Reading a basic helix: mutations at a designed interface with ribosomal protein uL29

The residue to watch on this target is a histidine. It lies on a helix rich in arginine and lysine, close to a pair of leucines, so a binder here meets an aromatic ring, a greasy patch and a lot of positive charge. The target is the large ribosomal subunit protein uL29 from Planctomycetota, and the binder is an 80-residue minibinder. Every structure and every verdict on binding below comes from computation, not from an experiment.

Target sequence: MSQANSLREMNEEQLQAELEQTQQELFQLRFQASTEKLDAPSNLKKLRRTIARIKTIQHERLLQAAGSES

Starting design: MSVKEWKKLLKKALGMSVEEAVKILKKHVKKFHKTLDKLKGKVDPKVIERIKKIQEELVEDIAEGGPETLEDMFETLEED

Co-folded model of the target and the binder:
């Protein structure tokens, strides 16, 4: 099952919460990698890709809403 | 409006280097924001501002994450 399908089933409140949680994880991992000199490029990339998917879905929904409100 | 245009833009950007893709995306985003400003009488200003913010963030995420980030954005739209 693709992550994108699971994310699309979330409503906007759930999706925003997932985004905020993922961004927090990315910040923590960046901080750990910087201070502890951990080599975690695949983990950072994975989190960035998840954030990108969430924002893409949010963007699509907003564009559809903007097109239909006239 | 722009979902199909945005998807087309991402597809075009997939064939470019990350530097070129970011440049093209920034140019398109600037043009689209001007169009969004003309819609303020028809569309809720909060929706307009949210679109602007998300588009800026998407471009920044591509610049930081590289081609895999761009690929995921495009694939997400294809699953419609």
């Amino acid at each position: 099952m693709s992550q994108a399908n699971s994310l699309r089933e979330m409503n906007e409140e759930q999706l925003q919460a997932e985004l905020e949680q993922t961004q927090q994880e990315l910040f923590q991992l960046r901080f750990q990698a910087s201070t502890e000199k951990l080599d975690a490029p695949s983990n950072l990339k994975k989190l960035r890709r998840t954030i990108a998917r969430i924002k893409t879905i949010q963007h699509e929904r907003l564009l559809q809403a903007a097109g239909s409100e006239s | 409006m722009s979902v199909k245009e945005w998807k087309k833009l991402l597809k075009k950007a997939l064939g470019m280097s990350v530097e070129e893709a970011v440049k093209i995306l920034k140019k398109h985003v600037k043009k689209f924001h001007k169009t969004l400003d003309k819609l303020k009488g028809k569309v809720d200003p909060k929706v307009i501002e949210r679109i602007k913010k998300i588009q800026e963030e998407l471009v920044e995420d591509i610049a930081e994450g590289g081609p895999e980030t761009l690929e995921d954005m495009f694939e997400t739209l294809e699953e419609d």

The histidine is His59 of the target. In the starting design, Trp6, Ile54, Gln55 and Leu58 of the binder all rest against it. Binder helix 3 covers this region, while helix 4 lines up acidic residues along the target's basic stretch. The starting design is the first working design, and each step changes the current one.

Is the L58R variant predicted to bind the target more strongly? Leu58, on helix 3, lies against the target's Lys55 and His59. Yes, it is predicted to bind more strongly, and L58R is carried forward. Arg58 stays against His59 and adds a hydrogen bond to Thr56. Nearby, the backbone of Met1 now hydrogen-bonds to His59 and Phe32 moves onto the same ring, though Trp6 leaves it. A likely reason is that arginine offers both a long side chain and a polar end, where leucine offers only grease.

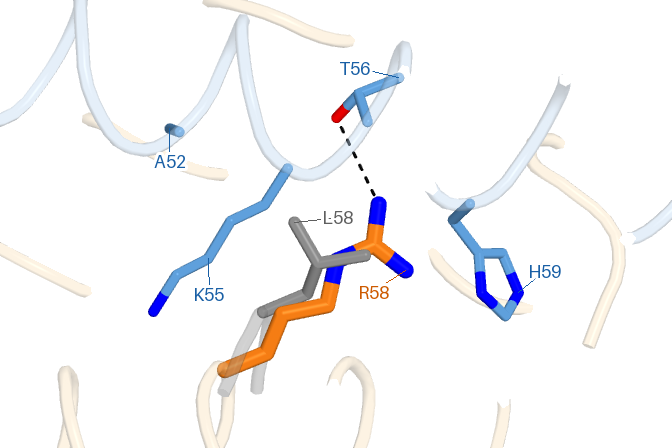
L58R, with the old side chain in gray, the new one in orange and the target's Ala52, Lys55, Thr56 and His59 in blue. Throughout, dashed lines are the polar contacts of just the one model drawn; some don't hold up in repeat predictions, and the text doesn't count them.

Is a variant with V3T, Q55M and E57A predicted to bind better or worse than the working design? Val3, on helix 1, sits against the target's Glu60. On helix 3, Gln55 covers His59 and Glu57 forms a salt bridge with Lys55. The prediction is better, and all three mutations are kept. Thr3 now hydrogen-bonds to Glu60, Met55 still covers His59, and Ala57 only grazes Lys55. The gain can't be assigned to any one change, but the Glu57 salt bridge seems to be dispensable in this combination.

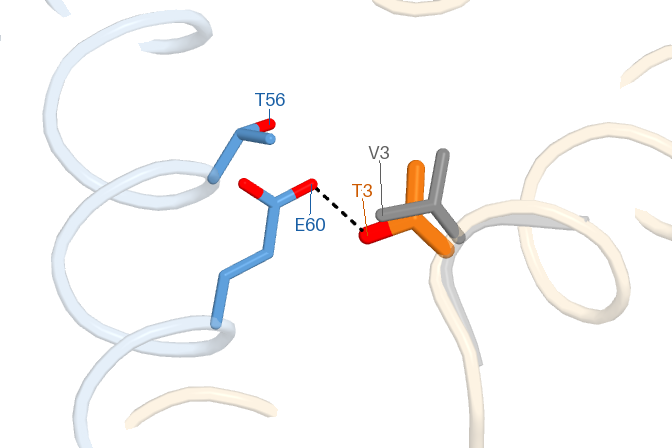
V3T beside the target's Thr56 and Glu60.

Should K42M, M55R and R58Y go into the next round together? Lys42, in a loop, makes only slight contact with the target's Glu69, Met55 covers His59, and Arg58 bonds to Thr56 while lying on His59. No; the trio is predicted to undermine binding badly, and the working design stays. Met42 has no lasting contact. Arg55 bonds to His59 and rests on it, and Tyr58 hydrogen-bonds to Thr56 and to the backbone of Ala52 and Thr56. Met1 and Phe32, however, both let go of His59, which may be part of the cost.

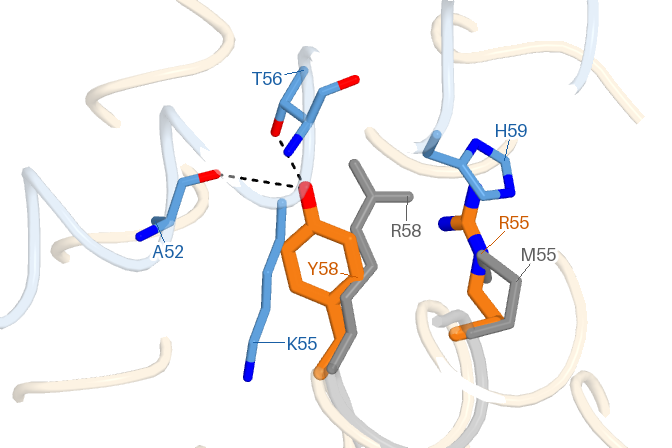
R58Y and M55R, with the target's Ala52, Lys55, Thr56 and His59.

What do F32W, E68D and D80E do to the predicted binding? Phe32, on helix 2, rests on His59; Glu68, on helix 4, just brushes Arg48; Asp80, near the end of the chain, has a salt bridge with Arg53. Together they are predicted to impair it severely, so none is kept. Trp32 finds no stable partner on the target, and Asp68 brushes Arg48 much as glutamate did. Glu80 trades Arg53 for Arg8 and comes near Glu60, which carries the same charge. Tryptophan may simply be too large for the place phenylalanine fills, though the three effects can't be separated.

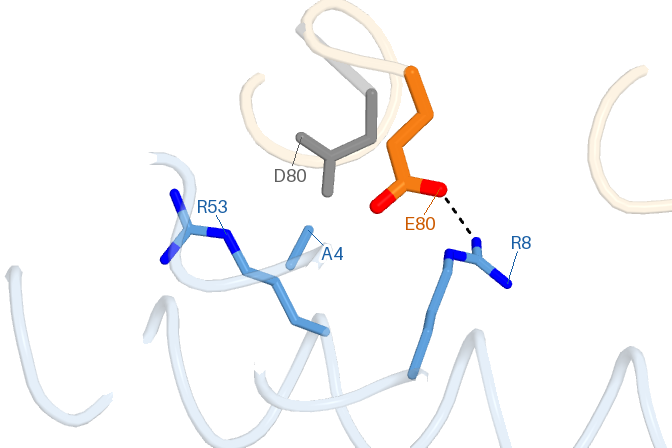
D80E near the target's Ala4, Arg8 and Arg53.

Does the combination of S2I, D44F and R58L improve the predicted affinity? Ser2 and Asp44 are loop residues in slight contact with the target's Leu63 and Glu69, and Arg58 holds Thr56 and His59. No, predicted affinity drops sharply, and the working design is unchanged. The binder shifts on the target. Ile2 settles on Leu63, Phe44 has no steady contact, and Leu58 covers Lys55 and His59 without the bond to Thr56. The hydrogen bonds from Met1 to His59 and from Thr3 to Glu60 go too. The new greasy contact apparently doesn't make up for the lost polar ones.

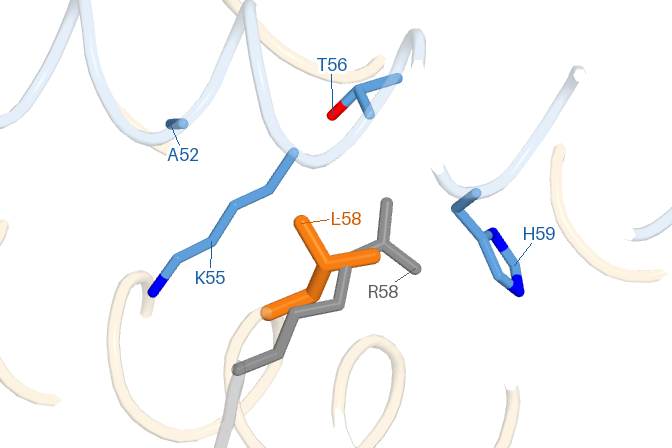
R58L, with the target's Ala52, Lys55, Thr56 and His59.

Which way does the predicted affinity move with I51L, M55S and E64K? All three are on helix 3: Ile51 nestles against the target's Leu62 and Leu63, Met55 covers His59, and Glu64 has no steady contact. It moves downward, plainly but not drastically, and the mutations are dropped. Leu51 keeps both leucines and reaches His59 as well, while Lys64 is as idle as the glutamate was. Ser55 loses its hold on the target. Serine is much shorter than methionine, which probably explains that lost contact, if not necessarily the whole decline.

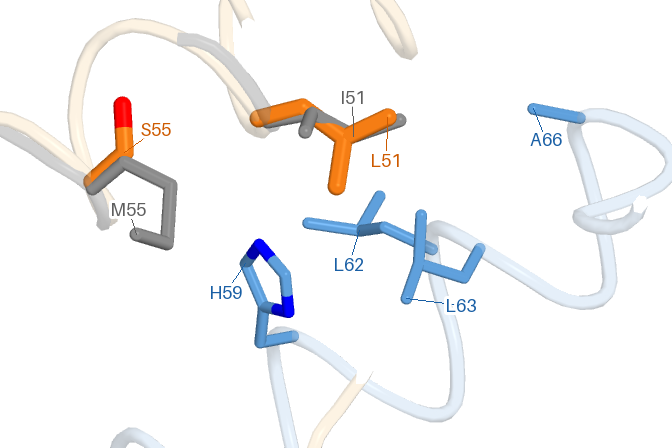
I51L and M55S, with the target's His59, Leu62, Leu63 and Ala66.

Is the T69E variant predicted to bind more strongly? Thr69, on helix 4, sits at the edge of the target's Arg30 and Arg48. No, it is predicted to bind more weakly, and threonine stays. This is a surprise on paper, because Glu69 of the binder forms the salt bridge with Arg48 that its charge would suggest. Meanwhile Arg58 leaves the His59 ring for Lys55 and the backbone of Ala52. That shift may matter, but the contacts don't clearly account for the result.

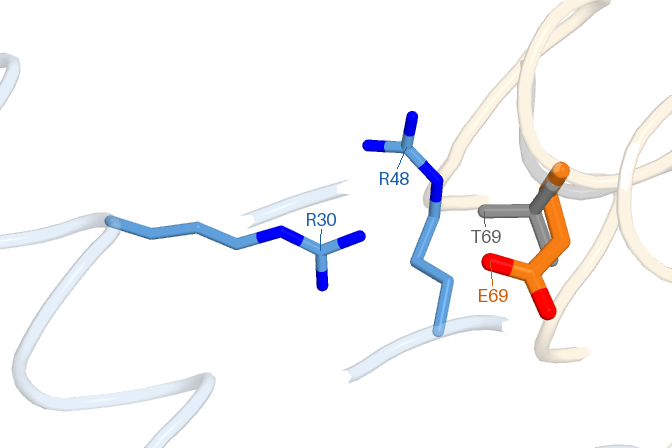
T69E, with the target's Arg30 and Arg48.

Are K42R, M55K and T76S together predicted to bind better or worse than the working design? Lys42 hardly reaches the target's Glu69, Met55 covers His59, and Thr76, on helix 4, lies against the target's Arg49 and Arg53. Much worse, by prediction, so the working design holds. Arg42 has no steady contact, the binder's new Lys55 still lies on His59, and the smaller Ser76 keeps Arg49 but loses Arg53. Phe32 and the Met1 backbone come away from His59, and Glu75 loses its salt bridge with Arg49. With so many losses at once, no single mutation can be blamed.

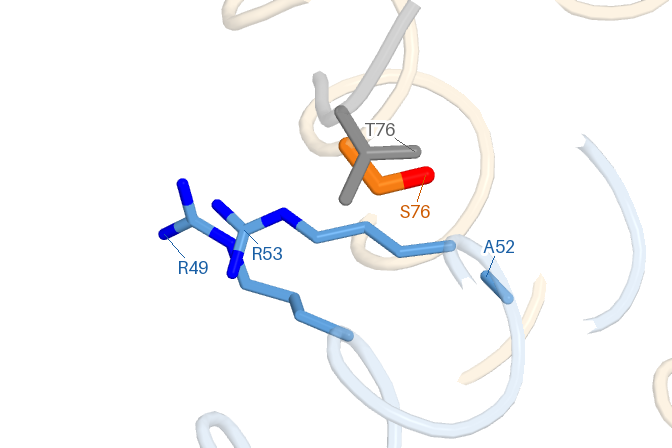
T76S beside the target's Arg49, Ala52 and Arg53.

Should E75R go forward? Glu75, on helix 4, forms salt bridges with the target's Lys45 and Arg49. No; it is predicted to undermine binding heavily, and glutamate remains. Arg75 still lies along Arg49, but both salt bridges are gone, and Asp72 exchanges its own bridge to Lys45 for one to Arg49. The likely reason is charge: a positive side chain now faces positive residues.

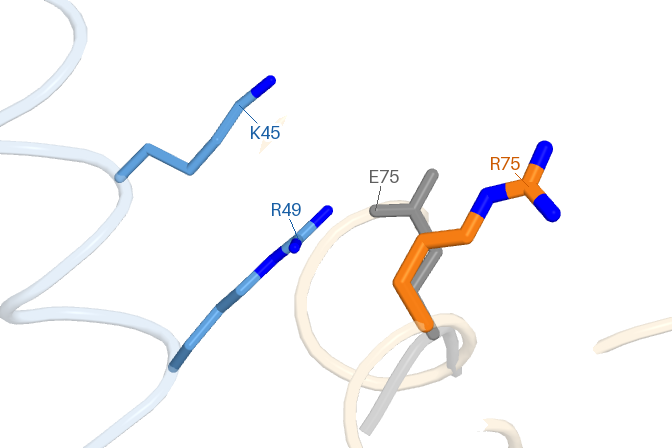
E75R, with the target's Lys45 and Arg49.

What does M55N alone do to the predicted binding? Met55 spreads over His59 from helix 3. The mutation is predicted to impair binding, by a plain margin, and methionine is retained. Asn55 does form a hydrogen bond with His59, yet Phe32 and Arg58 both lose their contact with the ring. One polar bond seems a poor trade for that much nonpolar cover.

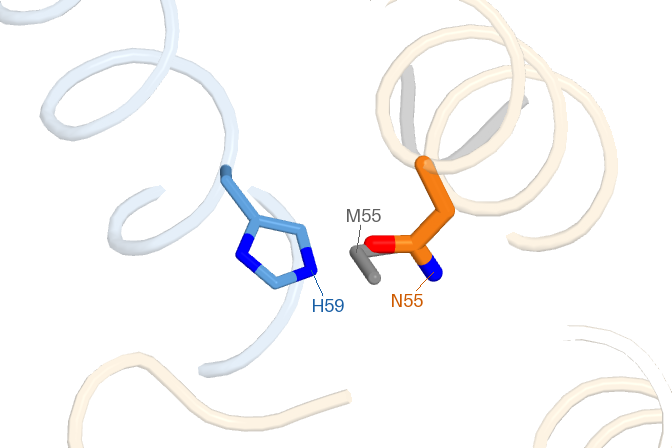
M55N at the target's His59.

Does I51E improve the predicted affinity? Ile51 sits against Leu62 and Leu63, the greasiest part of the site. No, predicted affinity falls, again plainly rather than drastically, and isoleucine stays. Glu51 bonds to His59 and still touches Leu62, but it gives up Leu63, while Phe32 and Ile54 leave His59. A charged group is probably poorly placed beside leucines, where it gains little and may have to shed water.

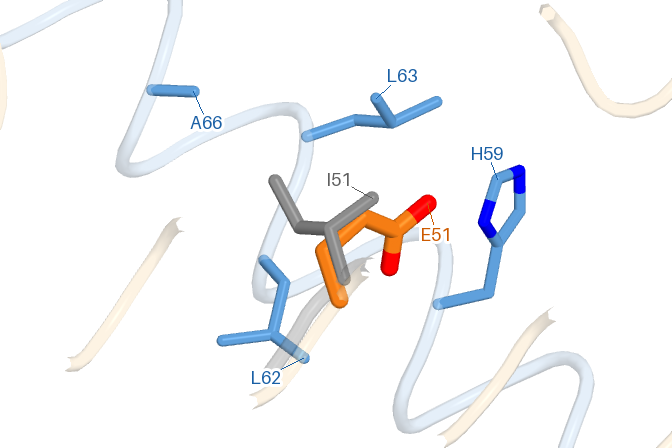
I51E, with the target's His59, Leu62, Leu63 and Ala66.

Which direction does the predicted affinity take with D61Y? Asp61, on helix 3, has a salt bridge with the target's Lys55. Sharply downward, so aspartate is kept. Tyr61 is far from idle: it rests on Ile51 and Lys55 of the target and hydrogen-bonds to the backbone of Arg48. What it can't supply is a negative charge to pair with Lys55, and that may be what counts here.

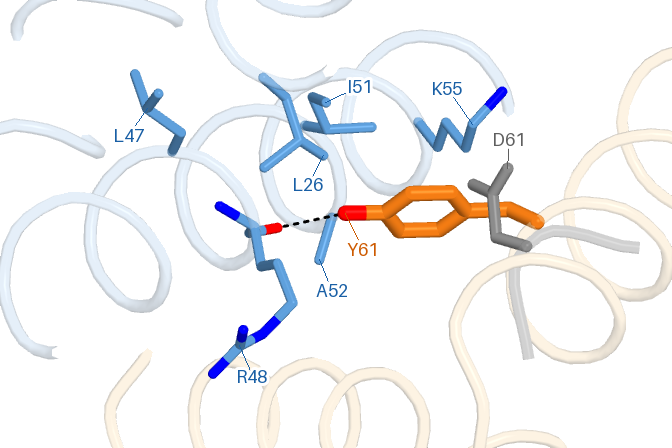
D61Y, with the target's Leu26, Leu47, Arg48, Ile51, Ala52 and Lys55.

Is the E68V variant predicted to bind more strongly? Glu68, on helix 4, only skims Arg48. No, it is predicted to bind far more weakly, and glutamate stays. The model can't place this variant reliably, so its contacts can't be read. Losing a negative charge near a basic surface could contribute, but such a slight contact doesn't explain so large an effect.

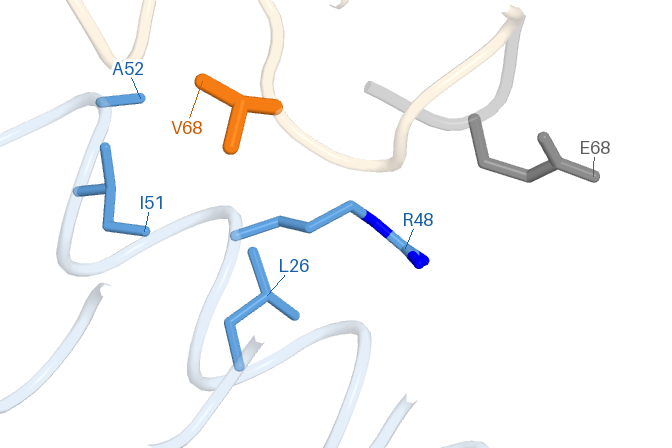
E68V laid onto the earlier design's pose, near the target's Leu26, Arg48, Ile51 and Ala52.

Is T76L predicted to bind better or worse than the working design? Thr76 lies against Arg49 and Arg53. Much worse, according to the prediction, and threonine remains. Leu76 touches both arginines and Ala52 too, but Met73 loses Ala52, Glu75 loses its salt bridge with Arg49, and Glu79 loses the one with Arg53. The bulkier side chain probably crowds its neighbors out of their places.

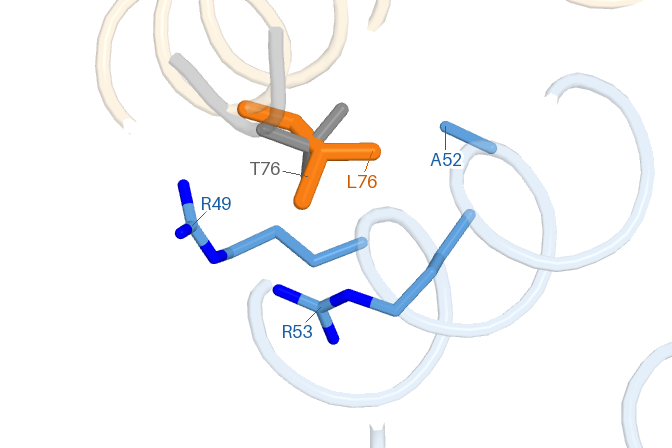
T76L, with the target's Arg49, Ala52 and Arg53.

Should R50D, M73Q and D80L be taken up as a set? Arg50, on helix 3, pairs with the target's Glu12 and rests on Leu62; Met73, on helix 4, covers Ala52; Asp80 pairs with Arg53. No; the set is predicted to undermine binding severely, and it is left out. Asp50 keeps only Leu62, Gln73 just grazes Ala52, and Leu80 moves onto Thr56. Two salt bridges vanish together, a plausible cause, though the shares can't be divided.

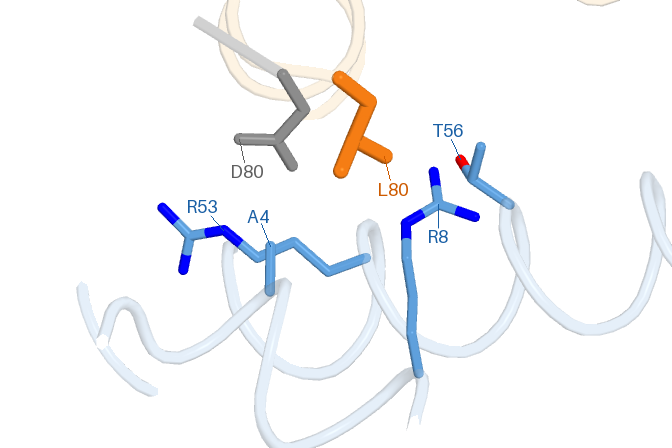
D80L, with the target's Ala4, Arg8, Arg53 and Thr56.

What does R58P do to the predicted binding? Arg58 bonds to Thr56 and lies on His59 from within helix 3. The mutation is predicted to impair binding drastically, and arginine stays. No reliable placement comes out of the model, so there are no new contacts to interpret. Proline tends to break helices, and it also lacks arginine's long polar side chain; either could be responsible.

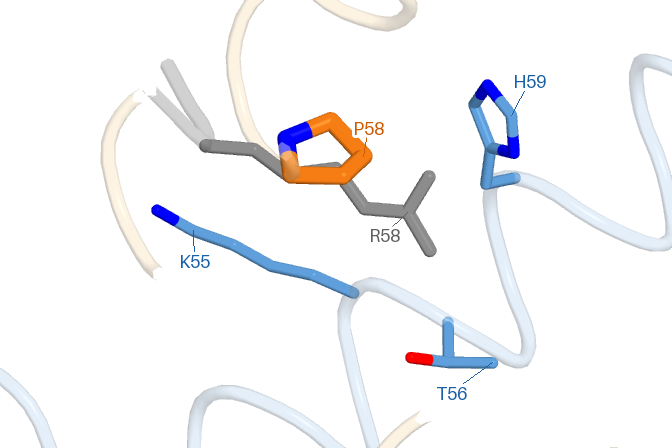
R58P, with the target's Lys55, Thr56 and His59.

Do M55S, D72Y and D80V improve the predicted affinity? Met55 covers His59, Asp72, on helix 4, has salt bridges with Lys45 and Arg48, and Asp80 has one with Arg53. No, predicted affinity drops steeply, and the working design stands. Ser55 hydrogen-bonds to His59 this time, Tyr72 lies only on Arg49, and Val80 just meets Asn5. The Met1 and Thr3 hydrogen bonds are lost as well. Removing two negative charges from a basic surface probably hurts, though the serine may add to it.

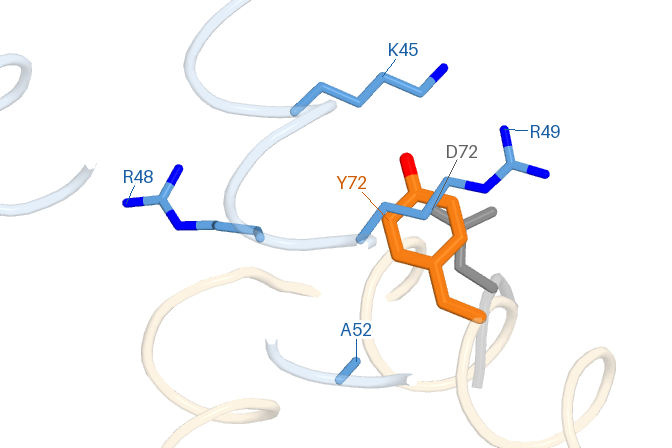
D72Y, with the old binder laid onto the new pose and the target's Lys45, Arg48, Arg49 and Ala52 shown.

The best design overall is therefore the starting design plus L58R, V3T, Q55M and E57A, and it is predicted to bind far better than the start.

Final design: MSTKEWKKLLKKALGMSVEEAVKILKKHVKKFHKTLDKLKGKVDPKVIERIKKIMEARVEDIAEGGPETLEDMFETLEED

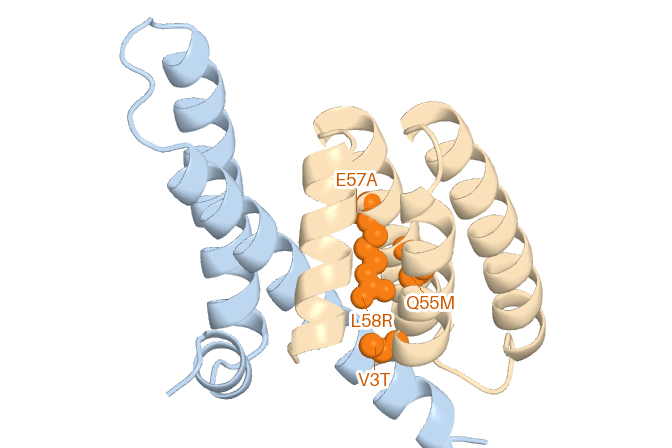
The whole final complex, target pale blue and binder pale orange, with the side chains that differ from the start as orange spheres.

What does this target want from a binder? Around His59, the predictions favor broad contact plus a few well-placed polar groups. Position 58 suits arginine, which lies on the ring and bonds to Thr56; it is predicted to beat leucine directly, proline there is predicted to be ruinous, and tyrosine appears only in a set that loses. Position 55 suits methionine. Asparagine alone is predicted to be weaker, and serine, arginine and lysine appear only in sets that lose. Position 51 wants a nonpolar side chain against Leu62 and Leu63: glutamate is disfavored, while leucine remains unsettled because it was never tried alone.

Along the basic stretch, the predictions favor acids. Asp61 and Glu75 have the clearest support, since replacing either one alone is predicted to be costly. Glu68 also appears to matter, for reasons the contacts don't show. Asp72 and Asp80 look valuable, but they were changed only alongside other residues. Arg50 is the useful exception, a positive residue that pairs with the target's Glu12, though it too was tested only in a set.

The things to avoid, by these predictions, are reversed charge at position 75, extra bulk at position 76, and the assumption that any new contact is a gain. T69E adds a salt bridge and is still predicted to bind less well, so a mutation has to be judged by what its neighbors lose as well as by what it touches.